# Reshaping a minibinder against a bacterial imine deaminase

The target was a bacterial reactive intermediate/imine deaminase: MKTIFTENAPAPVGPYAQAILTTNTNLLFCSGQLGIVRGQSSLVSQDVDKQAGQIFRNIEAVIEAAGCSAENIIKVNIFLTDLNDFAAVNKIFSDFFENHKPARSTVEVSRLPMDAKIEIECIAETS

The starting binder had 83 residues: GWRNLSEDTVREMILEKAAELGYPNIEVSNISAKFLPLLDFHRVSADAIDLDNGHRLRILGKIIRLDDGKTLEILMAVHDLDQ

Structure prediction before any mutation:
Amino acid sequence: MKTIFTENAPAPVGPYAQAILTTNTNLLFCSGQLGIVRGQSSLVSQDVDKQAGQIFRNIEAVIEAAGCSAENIIKVNIFLTDLNDFAAVNKIFSDFFENHKPARSTVEVSRLPMDAKIEIECIAETS
Amino acid sequence: GWRNLSEDTVREMILEKAAELGYPNIEVSNISAKFLPLLDFHRVSADAIDLDNGHRLRILGKIIRLDDGKTLEILMAVHDLDQ
């Protein structure tokens, strides 16, 4: 397996990698992202829209470091602290993926790290 | 304007960043920069040839505006397709 790291996304703050690339199955497993700008320790905003936007910027940086683009993402998990935010997140999701439609799960959770409103993780397939 | 960056601007940003990443002598082609309106960045891709060794390169990245609303930054990765 290969450990993926880029300075263009937030560095891990614990015992995990930004993503892991399998060697025999061409799958990229990405850690969940919060709306934090690389090099900073706080959320970009309390607004779910701005958190989601920053999350997708972080995800794109991580997958690009593995040679993938948004079209290579096959599965997305969205964790929200309030499902009423789903419609707003959907607009940003659609902007990021354009015509690509990955498999997706969206659930409400009690809490997220740093009291974030949203966390997103994904799995990609390398070409 | 910001929503419509010229290819020349994108090319110069790619060349400058590539040099920082260890690719100072490249020929860039097939530059694409697509603006994502709600995310407010340009998704960037390009092909390149490393003129030092003849290797084909693939460039993937994005151009963002910094907090001052005027300064642009490119965040990208370079992949050597021949390594």
């Amino acid at each position: 397996m290969k450990t993926i790291f880029t300075e263009n996304a937030p560095a891990p703050v614990g015992p995990y990698a930004q993503a892991i690339l399998t060697t025999n199955t061409n799958l990229l497993f990405c850690s969940g992202q919060l709306g934090i700008v690389r090099g900073q320790s706080s959320l970009v905003s309390q607004d779910v829209d701005k958190q989601a936007g920053q999350i997708f910027r972080n995800i794109e940086a991580v997958i690009e470091a593995a040679g993938c683009s948004a079209e290579n993402i096959i599965k997305v998990n969205i964790f929200l602290t309030d499902l009423n935010d789903f419609a707003a997140v959907n607009k940003i999701f659609s902007d990021f993926f354009e015509n690509h439609k990955p498999a997706r799960s969206t659930v409400e959770v009690s809490r997220l790290p740093m009291d974030a409103k949203i966390e997103i993780e994904c799995i990609a397939e390398t070409s | 304007g910001w929503r419509n960056l010229s290819e020349d601007t994108v090319r110069e940003m790619i060349l400058e960043k590539a040099a920082e990443l260890g690719y100072p002598n490249i020929e860039v082609s097939n530059i694409s920069a697509k603006f994502l309106p709600l995310l407010d960045f340009h998704r960037v891709s390009a092909d390149a040839i490393d003129l030092d060794n003849g290797h084909r390169l693939r460039i993937l990245g994005k151009i963002i505006r910094l907090d001052d609303g005027k300064t642009l930054e490119i965040l990208m990765a370079v992949h050597d397709l021949d390594q």

The site centred on two target helices, one bearing Phe56, Arg57, Glu60 and Glu64, the other Lys91, Ile92, Asp95 and Phe96. Target loops added Asn8, Arg38, Gly67 and Glu98. All structures and outcomes here were computed, and none was measured.

Each design was made from the running best and compared with it. Changed residues always belong to the binder, and the partners they touch to the target.

## The strands and loop facing the helices

Design 1 carried p.Leu36His/p.Asp67Glu. Leu36, on strand 2, lay against target Glu98, while loop residue Asp67 had no steady partner. As modelled, the pair left binding about the same. His36 hydrogen-bonded to Glu98 and the Asp95 backbone, but packing lost elsewhere on target Asp95 and Glu60 may have cancelled the gain.

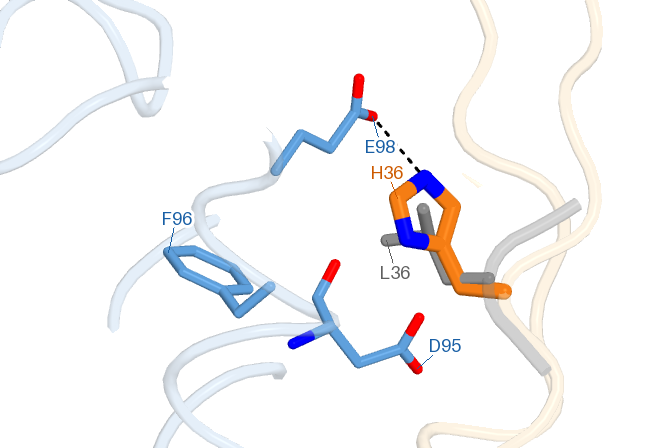
The p.Leu36His change, with the old side chain gray, the new one orange, and target Asp95, Phe96 and Glu98 blue. These views use one predicted model apiece and draw its polar contacts as dashes; the text goes by what most predictions agree on, which may be fewer bonds.

Design 2 combined p.Phe41Tyr/p.Met76Asn. Phe41, on strand 3, rested on target Arg57 and Glu60, and Met76, on strand 5, made a backbone hydrogen bond to Asn8. The target was predicted to be engaged about as well as by the running best. Tyr41 added a hydrogen bond to Glu60, perhaps offset by Asn76 only grazing Asn8.

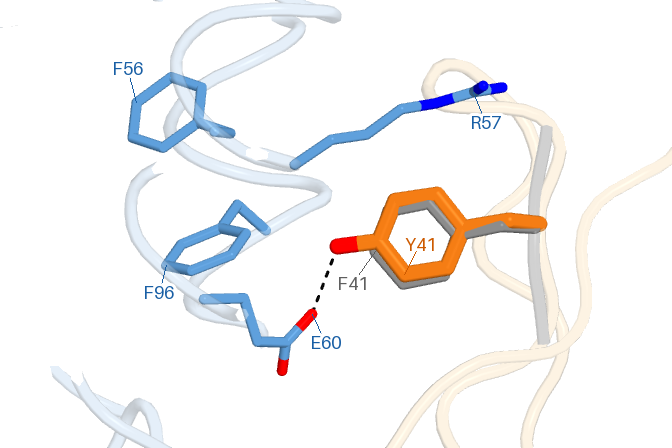
The p.Phe41Tyr change beside target Arg57 and Glu60.

Design 3 introduced p.Leu38Gly/p.Arg43Ile. Loop residue Leu38 touched target Lys91 and Asp95. Arg43, on strand 3, formed salt bridges with Glu60 and Glu98 and hydrogen-bonded to the Phe96 backbone. The predicted effect on binding was a large decrease. No reliable pose emerged, plausibly because charge pairing vanished while glycine loosened the loop.

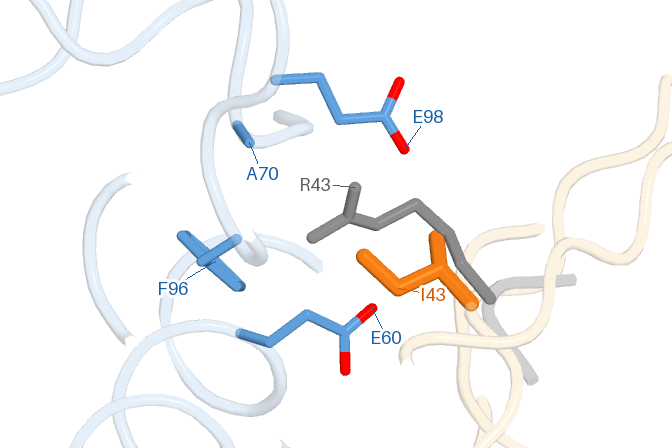
The p.Arg43Ile change with target Glu60, Phe96 and Glu98.

Design 4 tried p.Asp40Asn/p.His79Arg. Asp40, on strand 3, made a backbone hydrogen bond to target Arg57. His79, on strand 5, lay along Ala65 to Gly67 and bonded to the Glu64 and Gly67 backbones. In the model, the pair impaired binding. Asn40 kept its bond, but Arg79 merely brushed Gly67, suggesting that compact histidine suited this helix end better.

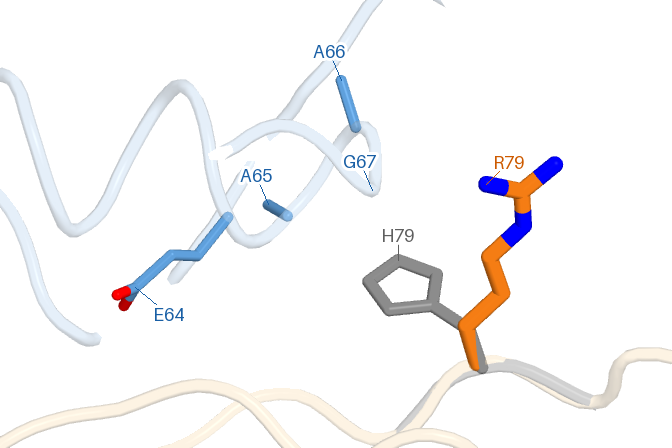
The p.His79Arg change near target Glu64 to Gly67.

Design 5 carried p.Leu39Val/p.Asp67Glu. Loop residue Leu39 sat among target Gly53, Ile92, Asp95 and Phe96, whereas Asp67 had no lasting contact. The target was predicted to be engaged better, and this became the running best. Val39 kept the backbone bonds to Arg57 and Asp95 and packed against Phe56 and Phe96, while Glu67 skimmed Gln40. The shorter valine may have seated its neighbours closer, since binder Asp40 gained a salt bridge to Arg57 and binder Phe41 reached Phe96.

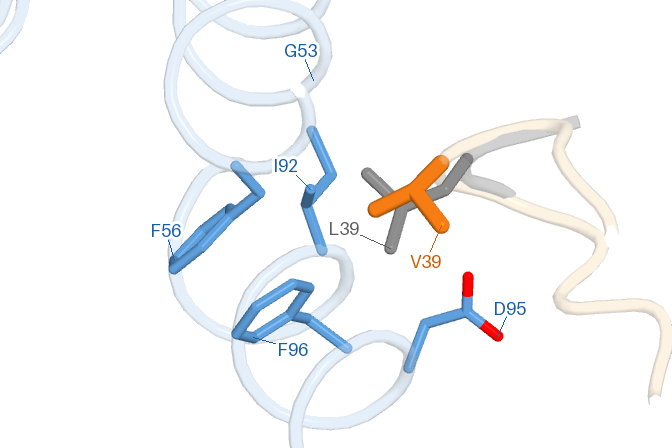
The p.Leu39Val change among target Phe56, Ile92 and Phe96.

Design 6 combined p.Val39Ile/p.His79Phe, altering the valine on target Phe56 and Phe96 and the histidine bonded to Glu64 and Gly67. Predicted binding fell sharply. Ile39 touched more residues, yet its neighbours' recent gains disappeared, and Phe79 packed without hydrogen bonding. Either loss could have mattered.

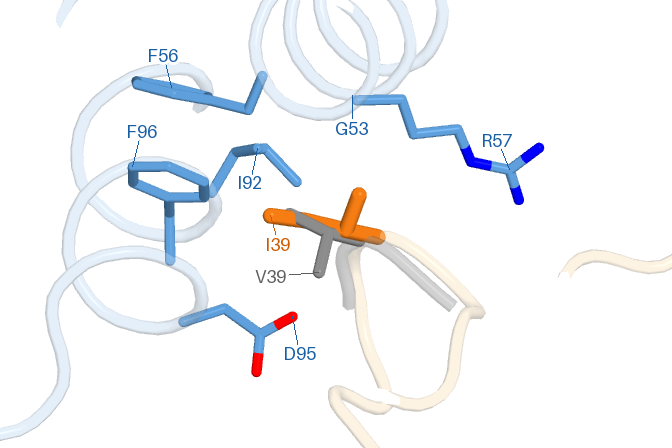
The p.Val39Ile change among target Phe56, Arg57, Ile92 and Phe96.

## Around the target's acidic side chains

Design 7 introduced p.Lys34Asn/p.Arg43Ala. Lys34, on strand 2, paired with target Glu98, and Arg43 with Glu60 and Glu98. Modelling indicated severely impaired binding. The binder could not be placed with confidence, probably because it had shed positive charges facing an acidic surface.

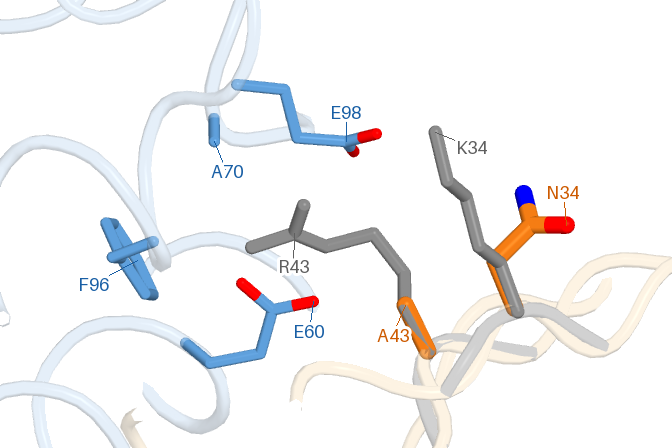
The p.Lys34Asn/p.Arg43Ala variant laid onto the earlier pose, with target Glu60 and Glu98.

Design 8 tried p.Leu36Phe/p.Leu60Ile. Leu36 touched target Glu98, and Leu60, on strand 4, covered Glu64 and Gly67. Predicted engagement was far worse than for the running best. With no dependable pose, contacts could not explain the result.

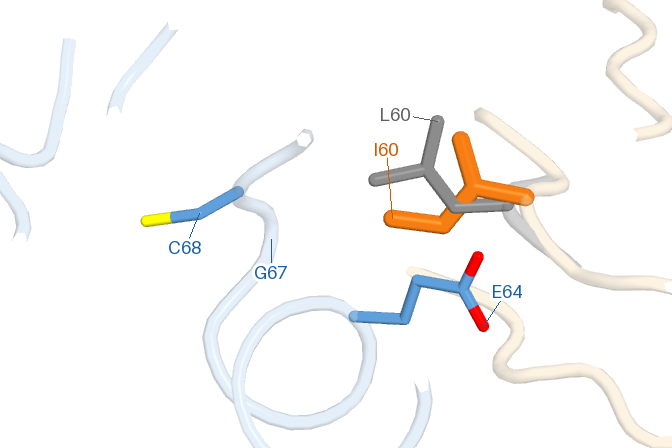
The p.Leu60Ile change with target Glu64, Gly67 and Cys68.

Design 9 carried p.Leu38Lys/p.Lys62His/p.Glu67Asn. Leu38 met target Lys91 and Asp95, Lys62 on strand 4 met Arg57 and Glu60, and Glu67 grazed Gln40. Computed binding increased, making this the running best. Lys38 lay against Ile92 and Asp95, and Asn67 had no steady partner. His62 nestled against Glu60, Ala61 and Glu64 and hydrogen-bonded to Glu64, which may have outweighed the backbone bonds lost by binder Asp40 and Gly61.

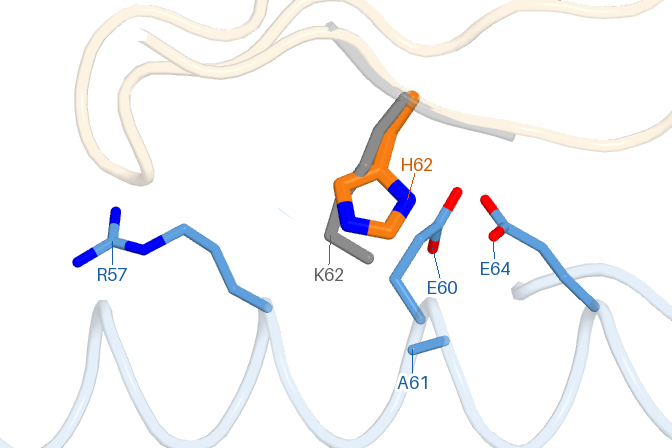
The p.Lys62His change against target Glu60, Ala61 and Glu64.

Design 10 combined p.Arg43Lys/p.Leu60Lys/p.Ala77Asn. Arg43 bridged target Glu60 and Glu98, Leu60 covered Glu64, Gly67 and Cys68, and Ala77, on strand 5, scarcely reached Glu64 and Ala65. As modelled, the trio greatly impaired binding. Lys60 and Asn77 both packed against Glu64, but Lys43 abandoned arginine's partners for Glu71, hinting that positive charge alone was insufficient there.

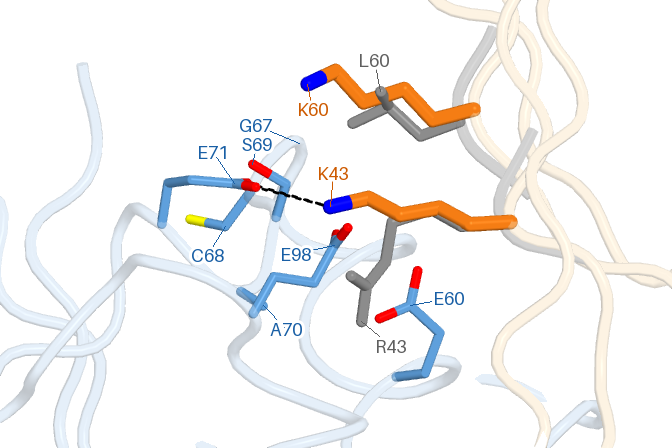
The p.Arg43Lys/p.Leu60Lys changes with target Glu60, Gly67, Glu71 and Glu98.

## Along Asp95 and the Gly67 loop

Design 11 introduced p.Pro37Ser/p.Ile64Leu/p.Glu73Gln. Loop residue Pro37 leaned on target Asp95, Ile64 on strand 4 had no steady contact, and Glu73 on strand 5 paired with Arg38. The target was predicted to be engaged about equally well. Ser37 made a backbone bond to Asp95 and Leu64 reached Arg57, possibly compensating as Gln73 traded the salt bridge for a hydrogen bond.

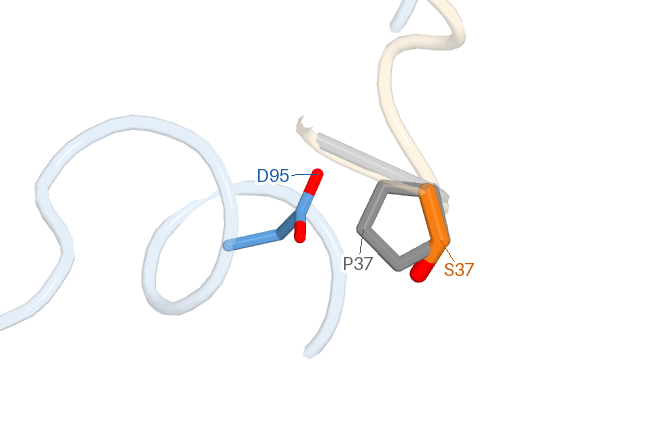
The p.Pro37Ser change beside target Asp95.

Design 12 tried p.Pro37Thr/p.Leu60Met, replacing the proline on target Asp95 and the leucine over Glu64, Gly67 and Cys68. Predicted binding hardly moved. Thr37 made a backbone bond to Asp95, and Met60 kept leucine's partners while adding Ser69, so both seemed adequate substitutes.

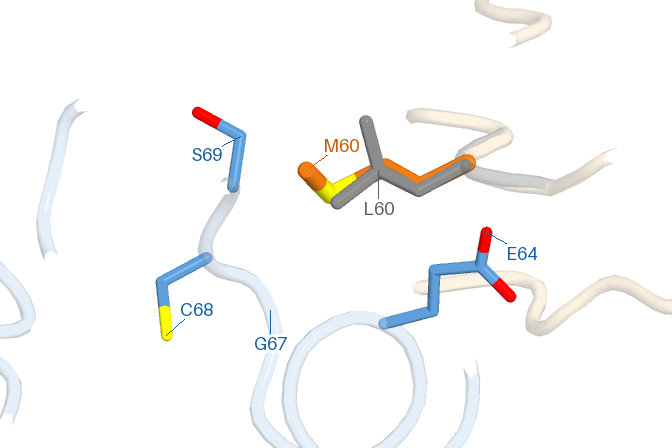
The p.Leu60Met change with target Glu64, Gly67, Cys68 and Ser69.

Design 13 carried p.Leu36Ile/p.Leu60Ile, at the leucines touching target Glu98 and the Gly67 loop, respectively. In the model, binding weakened. Ile36 added Asp95, Ile60 lost Cys68, and binder Pro37 and Val39 lost contacts with Asp95. Both designs containing Ile60 had fared poorly, so branching near the backbone may have fitted badly there.

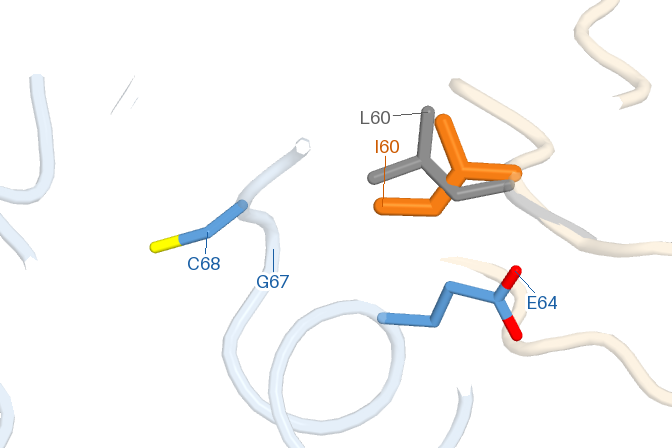
The p.Leu60Ile change beside target Glu64, Gly67 and Cys68.

Design 14 combined p.Leu36Val/p.Leu75Ala. Leu36 touched target Glu98, and Leu75, on strand 5, touched Asn8 and Arg38. Predicted engagement roughly matched the running best. Val36 shifted to Asp95 and Ala75 retained only Asn8, suggesting that bulk at 75 was dispensable. The Asp95 contacts lost in design 13 vanished here too, so they alone were unlikely to explain that decline.

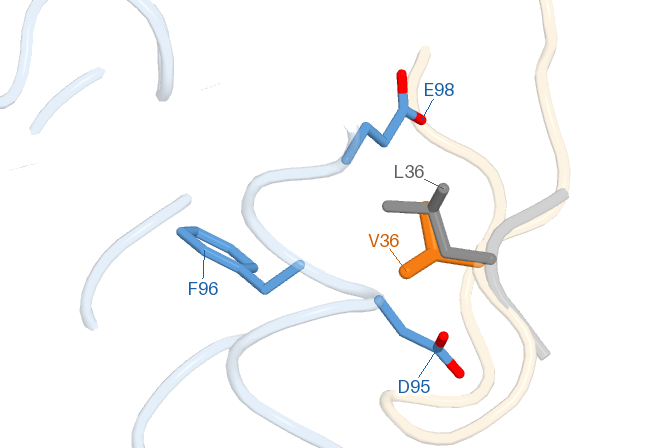
The p.Leu36Val change with target Asp95, Phe96 and Glu98.

## The surface around Phe96

Design 15 introduced p.Leu36Tyr/p.Arg43Gln. Both old residues contacted target Glu98, and Arg43 also held Glu60 and the Phe96 backbone. Computed binding dropped steeply, and no trustworthy pose remained. Neutral glutamine could not form salt bridges, and a large ring at 36, as in design 8, may also have interfered.

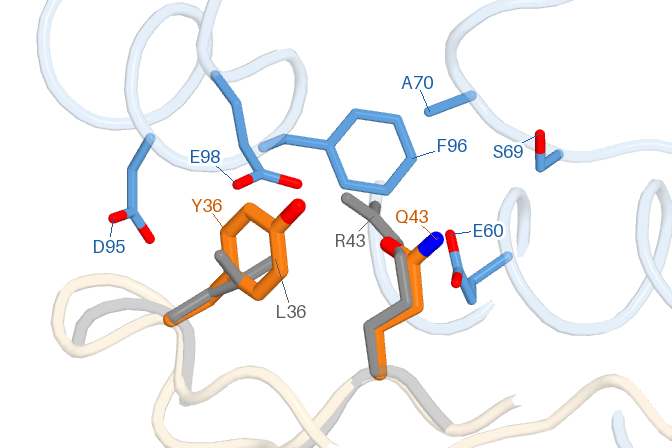
The p.Leu36Tyr/p.Arg43Gln variant laid onto the earlier pose, with target Glu60, Phe96 and Glu98.

Design 16 tried p.Pro37Asn/p.Phe41Asp. Pro37 touched target Asp95, and Phe41 spanned Arg57, Glu60 and Phe96. Modelled binding was badly impaired, and the pose was uncertain. Since position 37 had tolerated other polar residues, the likelier cause was exchanging a ring for a negative charge near target Glu60.

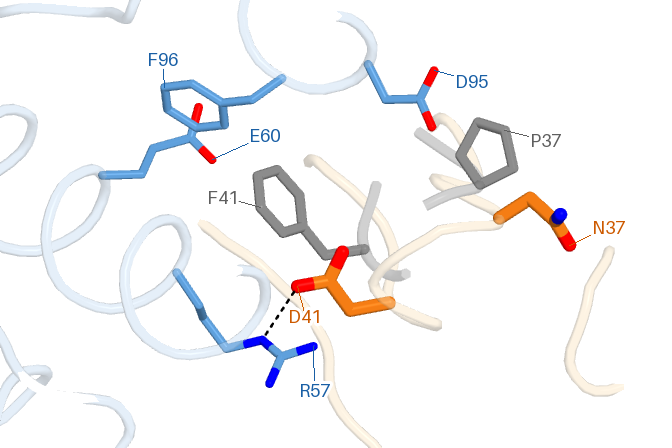
The p.Pro37Asn/p.Phe41Asp changes with target Arg57, Glu60, Asp95 and Phe96.

Design 17 carried p.Leu36His/p.Lys38Leu. Leu36 rested on target Glu98, and Lys38 on Ile92 and Asp95. The target was predicted to be engaged better, and this became the running best. His36 hydrogen-bonded to the Asp95 backbone, while the restored Leu38 added packing against Lys91, perhaps also relieving repulsion between lysines. His36 had brought no gain in design 1, so any benefit may have depended on its surroundings.

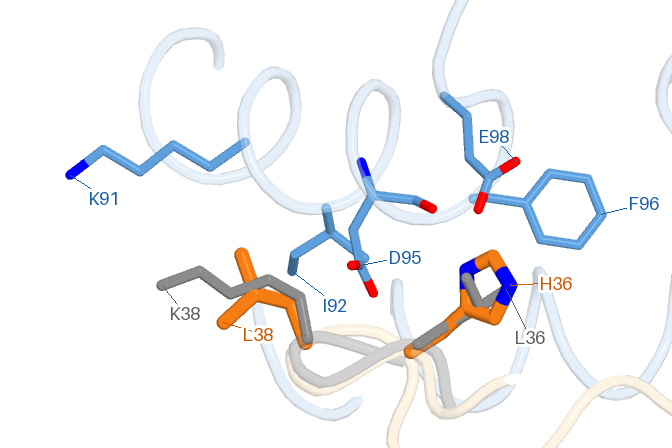
The p.Leu36His/p.Lys38Leu changes with target Lys91, Ile92, Asp95 and Glu98.

Design 18 combined p.Phe41Tyr/p.Gly61Tyr. Phe41 covered target Arg57, Glu60 and Phe96, while Gly61, on strand 4, only brushed Glu60 and Glu64. The predicted effect was a large decrease in binding. Tyr41 bonded to Glu60 and Tyr61 made a backbone bond to Glu64, but binder His62 lost its packing and backbone bond there. Tyr41 had been tolerated earlier, so crowding at 61 seemed the likelier cause.

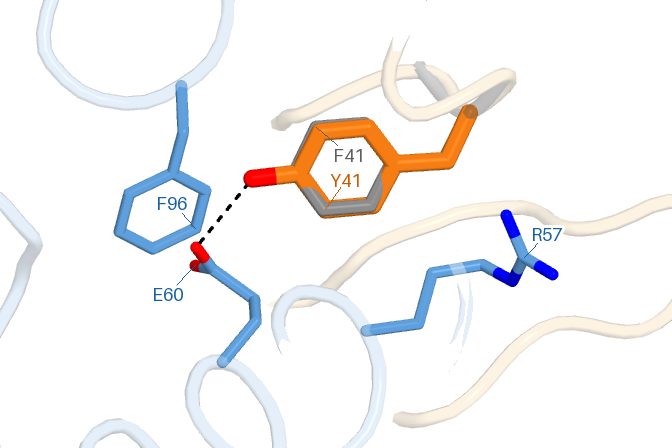
The p.Phe41Tyr change with target Arg57, Glu60 and Phe96.

Design 19 introduced p.Leu38Phe/p.Arg43Pro/p.Glu73Gln. Leu38 touched target Lys91, Ile92 and Asp95, Arg43 held Glu60 and Phe96, and Glu73 paired with Arg38. As modelled, binding was far weaker, with no convincing pose. Proline probably disturbed the strand as well as removing arginine's contacts.

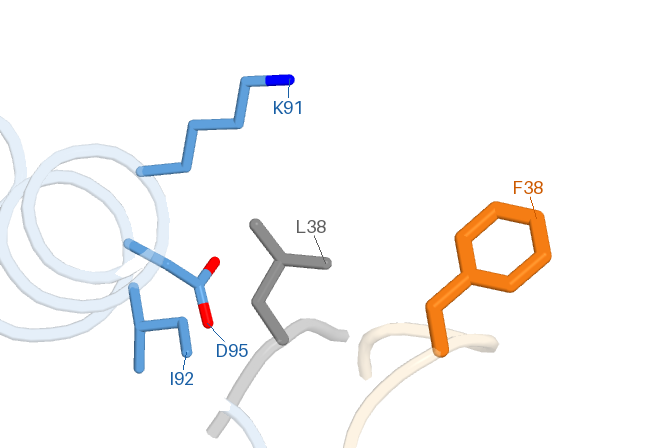
The p.Leu38Phe change laid onto the earlier pose, with target Lys91, Ile92 and Asp95.

## The whole interface

Design 17 was the best overall and was predicted to bind far better than the start, from which it differed by p.Leu36His/p.Leu39Val/p.Lys62His/p.Asp67Asn.

Its sequence was: GWRNLSEDTVREMILEKAAELGYPNIEVSNISAKFHPLVDFHRVSADAIDLDNGHRLRILGHIIRLNDGKTLEILMAVHDLDQ

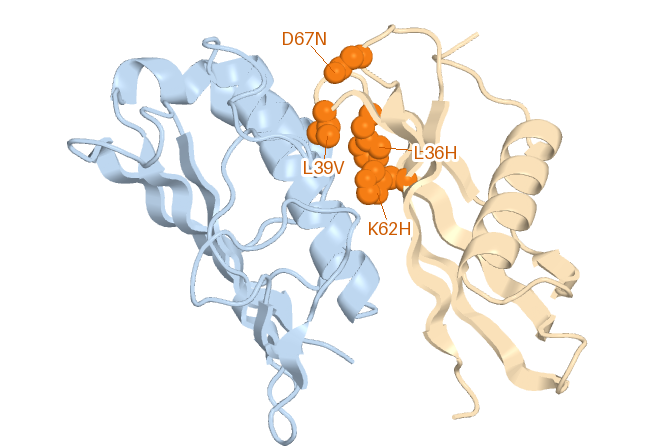
The final complex, with the target pale blue, the binder pale orange and side chains differing from the start as orange spheres.

Because changes always came in groups, each position's role remained an inference. At the centre, the predictions favored a compact hydrophobic valine at binder position 39 against target Phe56 and Phe96, leucine at 38, and an aromatic ring at 41. They consistently favored arginine at 43, reaching target Glu60 and the Phe96 backbone. Around these, they favored histidines able to both pack and hydrogen-bond at 36, 62 and 79, with leucine or methionine at 60 and lysine retained at 34 opposite target Glu98.

Binder positions 37, 67, 73 and 75 appeared more forgiving. The predictions argued against replacing Arg43, even with lysine, and against an acid at 41, phenylalanine or tyrosine at 36, isoleucine at 60, bulk at 61, or giving up the hydrogen bonds of His79.